The target is the potassium binding protein Kbp: MGLFDFVGNAGKKLFGGGRIDENAVADHLLSLGLNVRALSVIAHQDKKMVSLVGKVDSLEDKEKLIVAAGNISGVEQVDDRLRLAVEEEANTTAPAKPASVDQADQTEEPPAEEAPDSEFYTVQSGDTLGAIAKRFYSDAGKYPIIFEANRPMLEDPNEIYPGQVLRIPVQD

The starting design is a 68-residue minibinder: KRKAVFNITVSDDDDDDGDNYRIRTTLFGDDKESIEQLKKELIDEIREVLEDYGIKFSDDDIYYEVED

Predicted starting complex, target first:
Amino acid sequence: MGLFDFVGNAGKKLFGGGRIDENAVADHLLSLGLNVRALSVIAHQDKKMVSLVGKVDSLEDKEKLIVAAGNISGVEQVDDRLRLAVEEEANTTAPAKPASVDQADQTEEPPAEEAPDSEFYTVQSGDTLGAIAKRFYSDAGKYPIIFEANRPMLEDPNEIYPGQVLRIPVQD
Amino acid sequence: KRKAVFNITVSDDDDDDGDNYRIRTTLFGDDKESIEQLKKELIDEIREVLEDYGIKFSDDDIYYEVED
């Protein structure tokens, strides 16, 4: 279980009232084209928080959903309850029905690509992706790593705003 | 690759001003059996989340609407 804090008065406006519209949040998240097997959004209006419940294929998609939800205006916290489909299958011992096949090519999915742990950074006034890349990677030229880590929510590497939270992949 | 949508409505017995939890769940699966399994998993997980936040309900408080 992970609880993430966000700046609630910044970000994408999906609903006009003071209440979180959890269906609008869910529709937005599903529009991102990420590899989601299941998604439910639960709004806790007294906390300005959403719980994300579901199953996704990769840690990258999970983290993208978290920041996409938290960057919605009116959302101040995200409670991450998303499960990884690959890790959950690996942790769930075969139930009482193991397949009789122990060498099938039908599991054509290698281990999930190892997404590095990401840091979450809140954009400050005057920031650019280049300046953030200089800070985190000592190389402003690495800003495309940050841009790609935040697609498709970021459409233009020059369009970030104060209060926006970005995924910063760990690099060596 | 099939899409299914169902709703869970949970009424709080201590709250009669109409603040129900209405939770829409969207599922994607290869066949109806996969979708049904995901549905059961999500219902259990939603129950855990609601209980963690102090929202009590019985199975009689859960209503399923609309599936594709």

All structures and effects described here come from a structural model, so they are plausible predictions that no experiment has checked.

## Candidate 1: R22Q/Y53F

The pair R22Q/Y53F leaves predicted affinity about the same. In the binder's second strand, Arg22 only grazes target Glu22, as does glutamine. In the binder's helix, Tyr53 lies against target His44, Lys47 and Met49 and hydrogen-bonds to Asp79. Phenylalanine lacks the hydroxyl for that bond but still contacts the same residues, suggesting that the ring does most of the work. The starting design remains the incumbent, the best design so far.

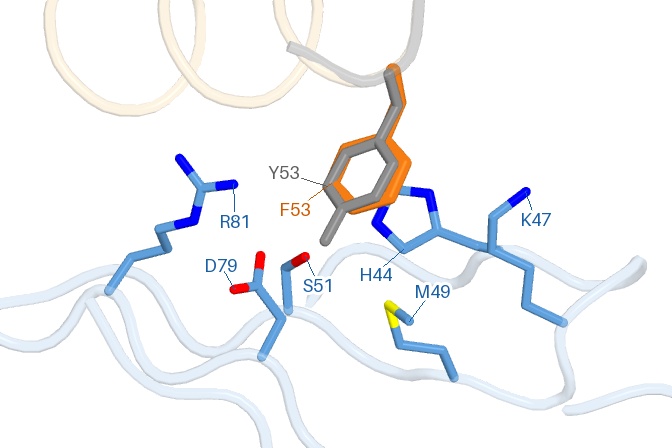
Y53F near target His44, Lys47, Met49 and Asp79, with the old side chain gray, the new one orange and target residues blue. The close-ups each come from a single predicted structure, whose polar contacts are dashed; the text counts only contacts that most of the models share.

## Candidate 2: T26F

T26F is predicted to be neutral and is not kept. Binder Thr26, in the second strand, rests on target Leu30 and forms a backbone hydrogen bond with target Leu39. Phenylalanine does both too. A larger hydrophobic group might seem a better partner for leucine, but the extra surface brings no evident advantage.

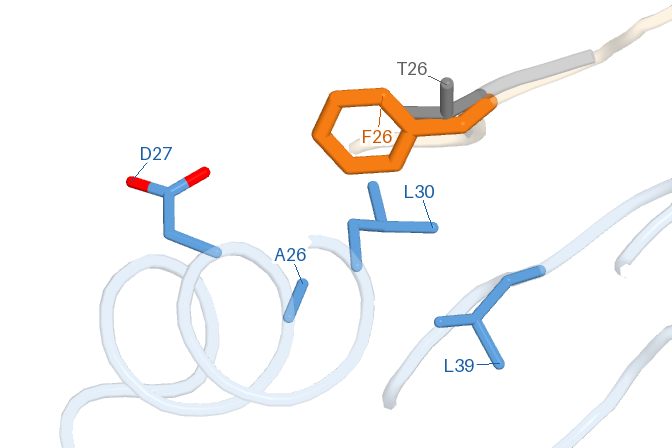
T26F beside target Ala26, Asp27, Leu30 and Leu39.

## Candidate 3: I23V

Predicted affinity increases with I23V. At this second-strand position, isoleucine and valine both pack against target Ile42, so the differences lie with their neighbours. Binder Tyr21 now meets target His44, and binder Arg22 gains contact with target Glu22 and a backbone hydrogen bond to Ala43. Binder Arg24 loses its salt bridge to target Asp27, and binder Phe28 its packing against target Arg37.

Valine keeps the β-branching that suits a strand but is one carbon smaller, which may let the strand settle more closely against the target. This design becomes the incumbent.

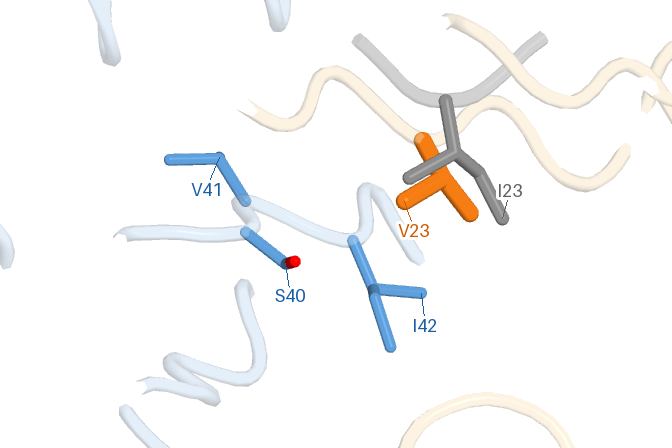
I23V opposite target Ser40, Val41 and Ile42.

## Candidate 4: Y21F/E45Q

With Y21F/E45Q, predicted affinity hardly moves. Binder position 21, in the second strand, gives up its contact with target His44 and only brushes Ala43. In the helix, binder Glu45 had a salt bridge to target Arg83, whereas uncharged glutamine leans on target Val53. Neither lost interaction appears essential, though the changes could offset each other. The incumbent stays.

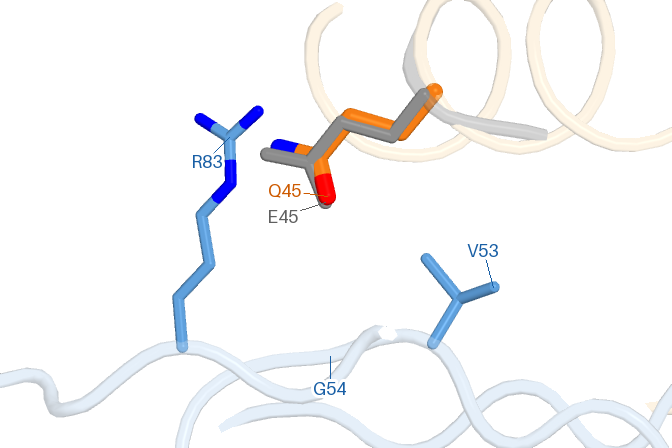
E45Q with target Val53, Gly54 and Arg83.

## Candidate 5: T25V/L42F

Together, T25V/L42F are predicted to weaken binding, and both are discarded. Binder Thr25, in the second strand, packs against target Ser40 and hydrogen-bonds to it. Valine has a methyl in place of the hydroxyl and makes only faint contact. In the helix, binder Leu42 touches target Ala38 and Val53, and phenylalanine extends that reach to Leu39, Ser40 and Gly54.

The contacts that binder Tyr21 and Arg22 gained with I23V also disappear. The missing hydroxyl or the added bulk could be unsettling the strand, but this candidate alone cannot separate them.

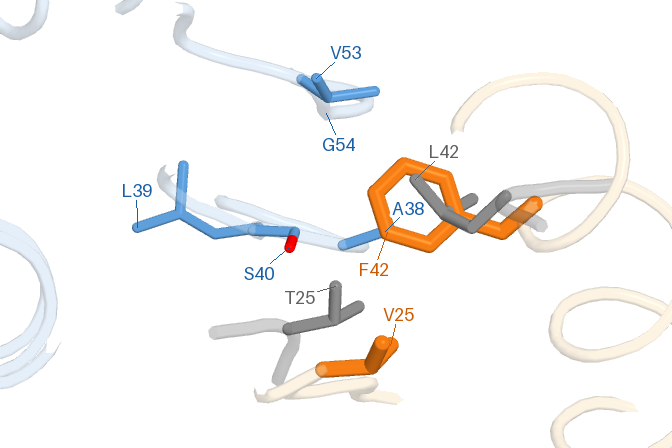
T25V/L42F around target Ala38, Leu39, Ser40, Val53 and Gly54.

## Candidate 6: N20D/T26D

N20D/T26D has no appreciable effect on predicted affinity. Binder Asn20, in a loop, skims target Ala43 and Gln45, while aspartate forms a salt bridge with target Arg19. Binder Asp26 keeps the threonine's contacts with target Leu30 and Leu39. Salt bridges on loops often yield little, because water already solvates the charges well, and that may apply here. Neither change is kept.

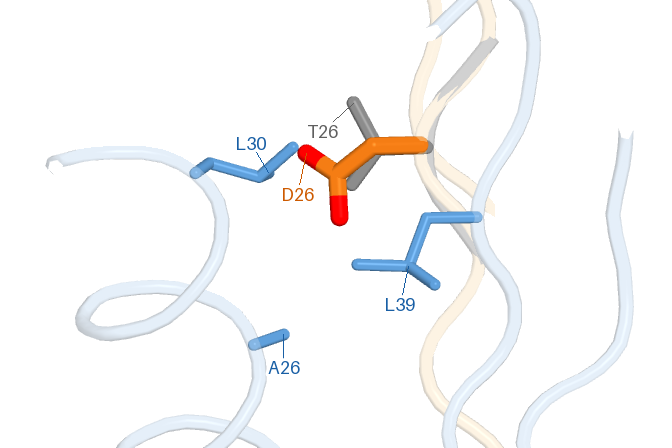
T26D next to target Ala26, Leu30 and Leu39.

## Candidate 7: L42F

On its own, L42F is predicted neither to stabilize nor to destabilize the complex, so the incumbent stands. The ring retains the leucine's contacts with target Ala38 and Val53 and adds Gly54 and Lys55. Since the bulk is tolerated, the loss in candidate 5 probably came from T25V, alone or in combination with the ring. That points to the hydrogen bond between binder Thr25 and target Ser40.

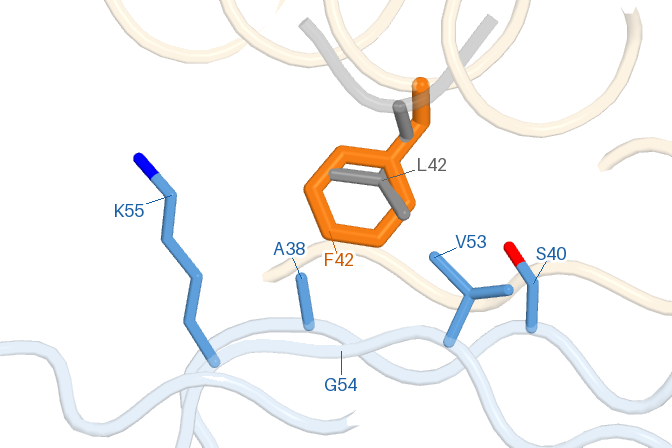
L42F among target Ala38, Val53, Gly54 and Lys55.

## Candidate 8: T26V/F28Y

Predicted affinity is essentially unchanged by T26V/F28Y, and the pair is set aside. Binder Val26 sits on target Leu30 as threonine did. Farther along the strand, binder Phe28 also touches Leu30, a contact that tyrosine loses. Both positions keep their backbone hydrogen bonds, to target Leu39 and Arg37 respectively, so this stretch may depend more on strand pairing than on side chains.

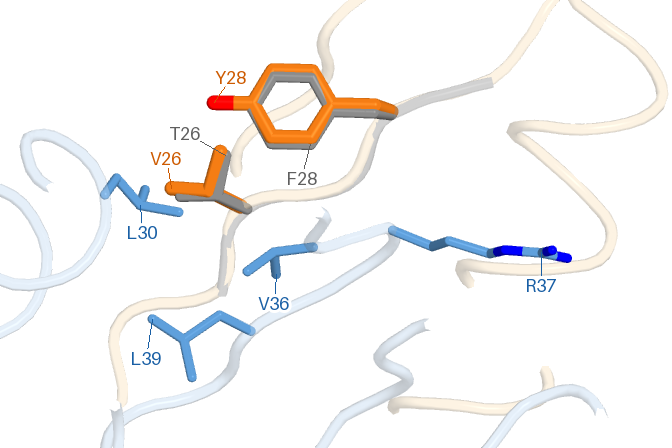
T26V/F28Y alongside target Leu30, Val36, Arg37 and Leu39.

## Candidate 9: R22N/D52E

The changes R22N/D52E are predicted to be neutral and are not adopted. Binder Arg22 lay against target Glu22, bonded to the backbone of Ala43 and sat close to the like charge of Arg19. Asparagine removes that repulsion but loses the bond and most of the packing, effects that may cancel. In the binder's helix, Glu52 preserves the salt bridge that Asp52 made with target Arg81.

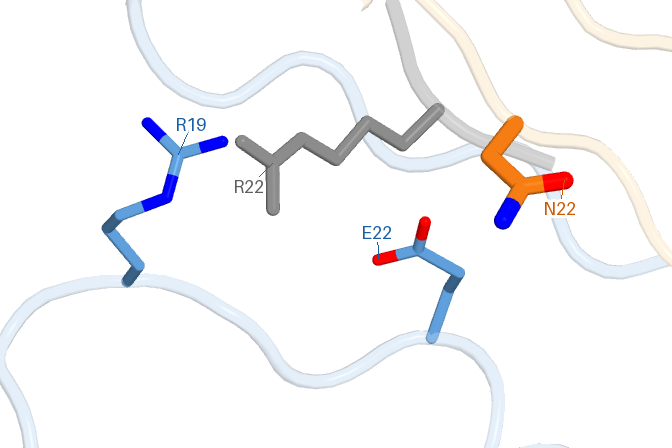
R22N near target Arg19 and Glu22.

## Candidate 10: D19N/L42F

For D19N/L42F, predicted affinity stays level with the incumbent's. Binder loop residue 19 exchanges a backbone hydrogen bond with target Arg19 for contact with target Asp46. Binder Phe42 again adds target Gly54 and Lys55 to the leucine's partners. Touching more of the target evidently need not improve a design, and both changes are dropped.

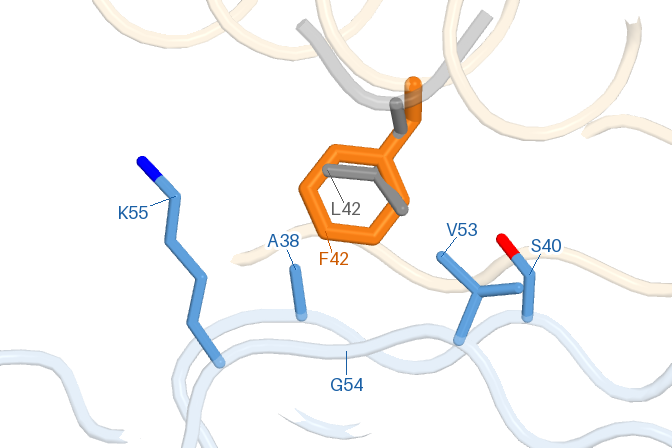
L42F facing target Ala38, Ser40, Val53, Gly54 and Lys55.

## Candidate 11: Y21F/F28W

Y21F/F28W is predicted neither to strengthen nor to weaken binding. This time binder Phe21 holds the tyrosine's contact with target His44, so that contact does not require the hydroxyl. Binder Trp28 keeps the packing against target Leu30 and the backbone bond to Arg37, and its larger ring also lies against that arginine. Position 28 thus seems indifferent among the aromatics tried. The incumbent is retained.

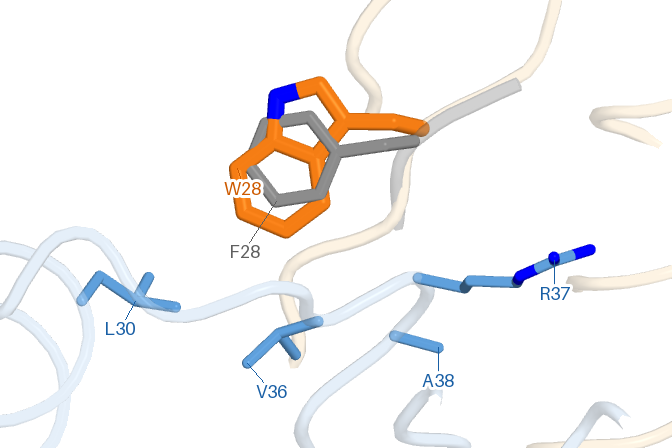
F28W with target Leu30, Val36, Arg37 and Ala38.

## Candidate 12: E45M

E45M makes little difference to predicted affinity and is not carried forward. The binder's helix loses its salt bridge to target Arg83, and the flexible, nonpolar methionine instead lies across target Val53, Gly54 and Arg83. As with glutamine earlier, packing seems an adequate substitute for the charge pair.

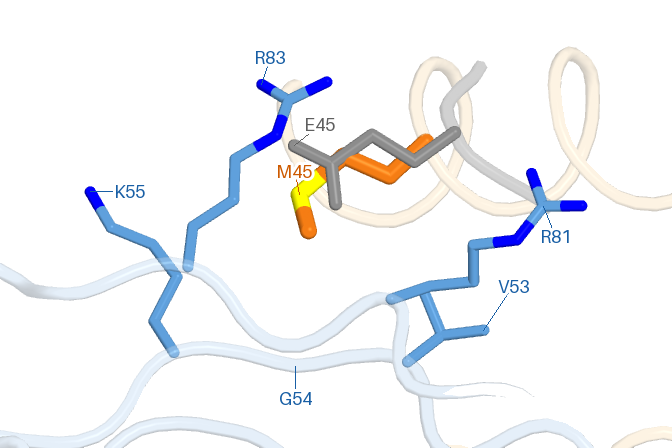
E45M beside target Val53, Gly54 and Arg83.

## Candidate 13: T26N

The prediction for T26N is neutral, leaving the incumbent in place. Asparagine keeps the contact with target Leu30 and the backbone bond to target Leu39. Aromatic, aliphatic, acidic and amide side chains have now all matched threonine at binder position 26, which fits a role played mainly by the backbone.

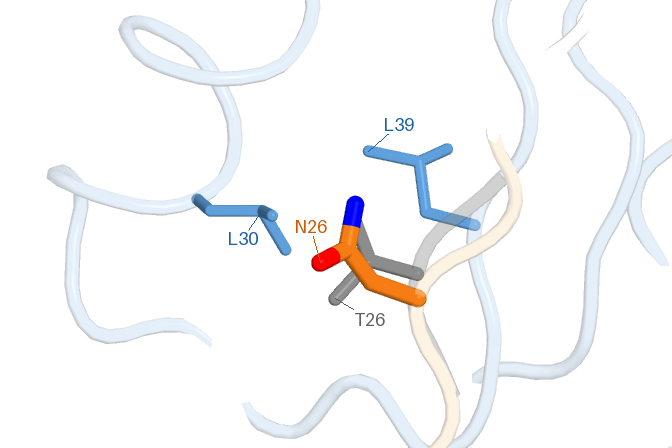
T26N by target Leu30 and Leu39.

## Candidate 14: E41D/Y53L

Predicted affinity is far lower with E41D/Y53L, and the pair is rejected. Both changes lie in the binder's helix. Asp41 maintains the salt bridge that Glu41 made with target Lys55. Binder Leu53, however, touches only target His44, losing the tyrosine's packing against Lys47 and Met49 and its hydrogen bond to Asp79. Binder Tyr21 also leaves target His44, and binder Arg22 loses its backbone bond to target Ala43.

Y53L is the likelier cause, although it is not tested alone. Phenylalanine was tolerated here in candidate 1, suggesting that a broad aromatic ring spans this patch in a way leucine cannot.

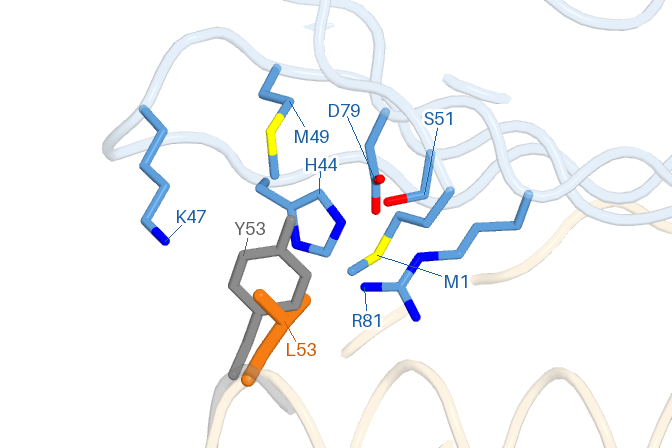
Y53L amid target His44, Lys47, Met49 and Asp79.

## Candidate 15: R24Q

R24Q is predicted to destabilize the complex. Binder Arg24 reaches from the second strand to a target helix, packing against Glu22, Asn23 and Ala26 and hydrogen-bonding to Asn23, while its backbone pairs with target Val41. Glutamine makes only glancing contacts and loses both bonds. Binder Arg22 also lets go of target Glu22 and Ala43.

The long arginine side chain plausibly braces the strand against the target, though length and charge cannot be told apart here. The incumbent keeps Arg24.

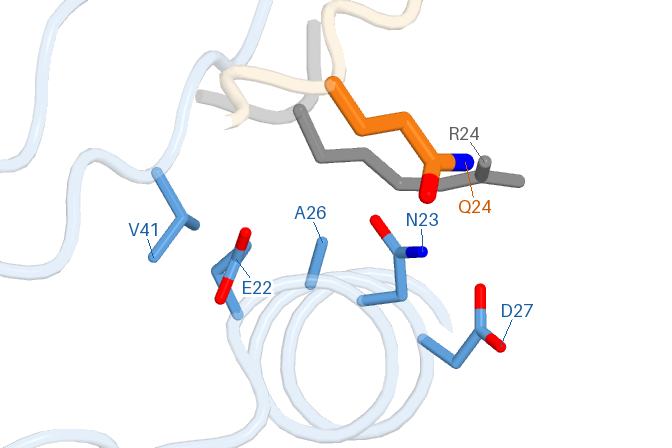
R24Q near target Glu22, Asn23, Ala26, Asp27 and Val41.

## Candidate 16: K1S/V5Y

K1S/V5Y is predicted to strengthen binding. Neither position, at the binder's N terminus and in its first strand, has a lasting contact with the target before or after. Elsewhere, binder Asn7 takes over from Arg24 in hydrogen-bonding to target Asn23, and binder Ile46 gains contact with target Ile42.

These small shifts do not clearly explain the result. An effect on the binder's own fold is possible, and neither change can be credited separately. Both join I23V in the new incumbent.

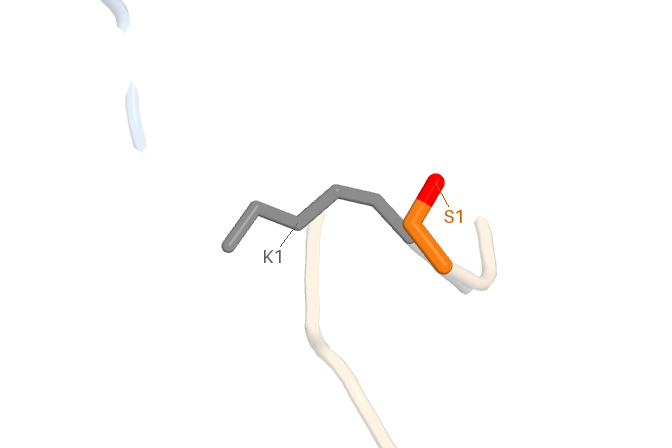
K1S, with no target residue close enough to be drawn.

## Candidate 17: T25S/L42E

With T25S/L42E, predicted affinity holds steady, and neither change is kept. Binder Ser25 preserves the packing and hydrogen bond with target Ser40, consistent with the hydroxyl being what valine lacked.

Binder Glu42 loses the leucine's contact with target Ala38 but keeps Val53, hydrogen-bonds to Ser40 and the backbone of Gly54, and forms a salt bridge with Arg83. Binder Glu45 meanwhile loses its own bridge to that arginine. The new polar partners may just repay the cost of placing a charge in the interface.

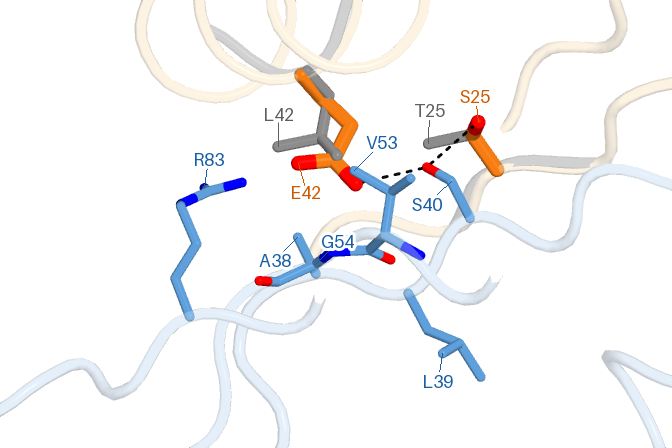
T25S/L42E with target Ala38, Ser40, Val53, Gly54 and Arg83.

## Candidate 18: S11K

Predicted affinity is much the same after S11K. Neither serine nor lysine at this binder loop position makes a persistent contact with the target, so the added charge has no obvious partner there. The incumbent is unchanged.

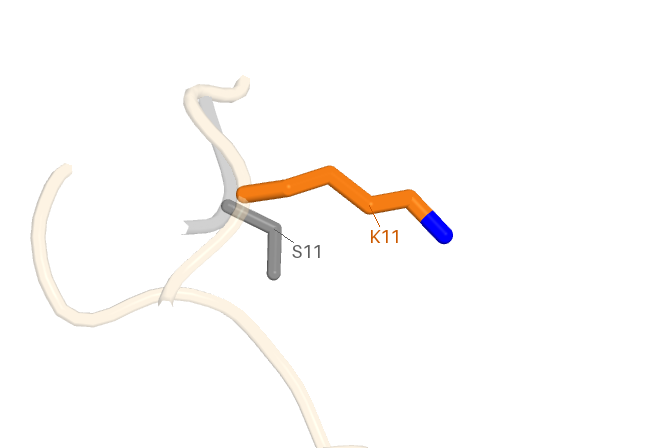
S11K, with no target residue near enough to appear.

## The final design

The best design carries K1S/V5Y/I23V. Its predicted affinity is far higher than the starting design's, and its interface is modelled with confidence.

Its sequence is: SRKAYFNITVSDDDDDDGDNYRVRTTLFGDDKESIEQLKKELIDEIREVLEDYGIKFSDDDIYYEVED

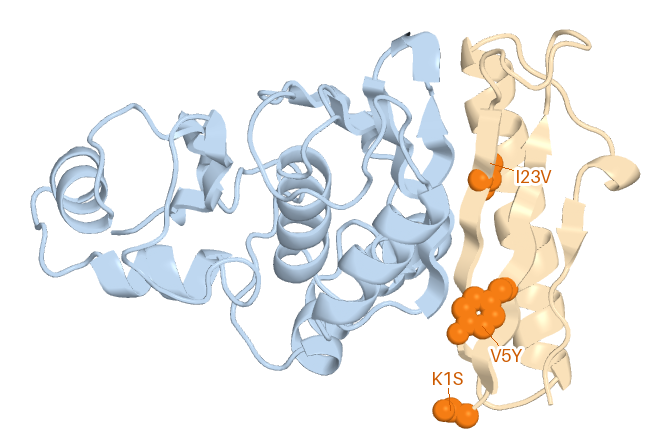
The final complex, with the target pale blue, the binder pale orange and the side chains changed by K1S/V5Y/I23V as orange spheres.

## What Kbp wants from a binder

The predictions favor a binder strand that pairs with the target's strand from Arg37 to Ala43, through the backbones of binder residues 22, 24, 26 and 28. Along it, they prefer valine to isoleucine at position 23 against target Ile42, arginine at 24 against the target helix, and apparently a small hydroxyl side chain at 25 for target Ser40. Binder positions 22 and 26 are permissive, and 28 accepts each aromatic tried.

On the binder's helix, the predictions point most strongly to an aromatic ring at position 53, covering target His44, Lys47 and Met49. Hydrophobic binder residues Ile46 and Val49 cover target Ile42, though neither was varied. Acidic binder residues 41, 45 and 52 pair with target Lys55, Arg83 and Arg81, but the charge at 45 is replaceable, and binder position 42 accepts leucine, phenylalanine or glutamate. Away from the interface, binder Ser1 and Tyr5 are favored as a pair, for unclear reasons.

The changes predicted to be deleterious are R24Q, T25V/L42F and especially E41D/Y53L. They argue against giving up the binder's arginine at 24, hydroxyl at 25 or ring at 53. Bigger rings at 26, 28 and 42 and an extra loop salt bridge bring no predicted benefit.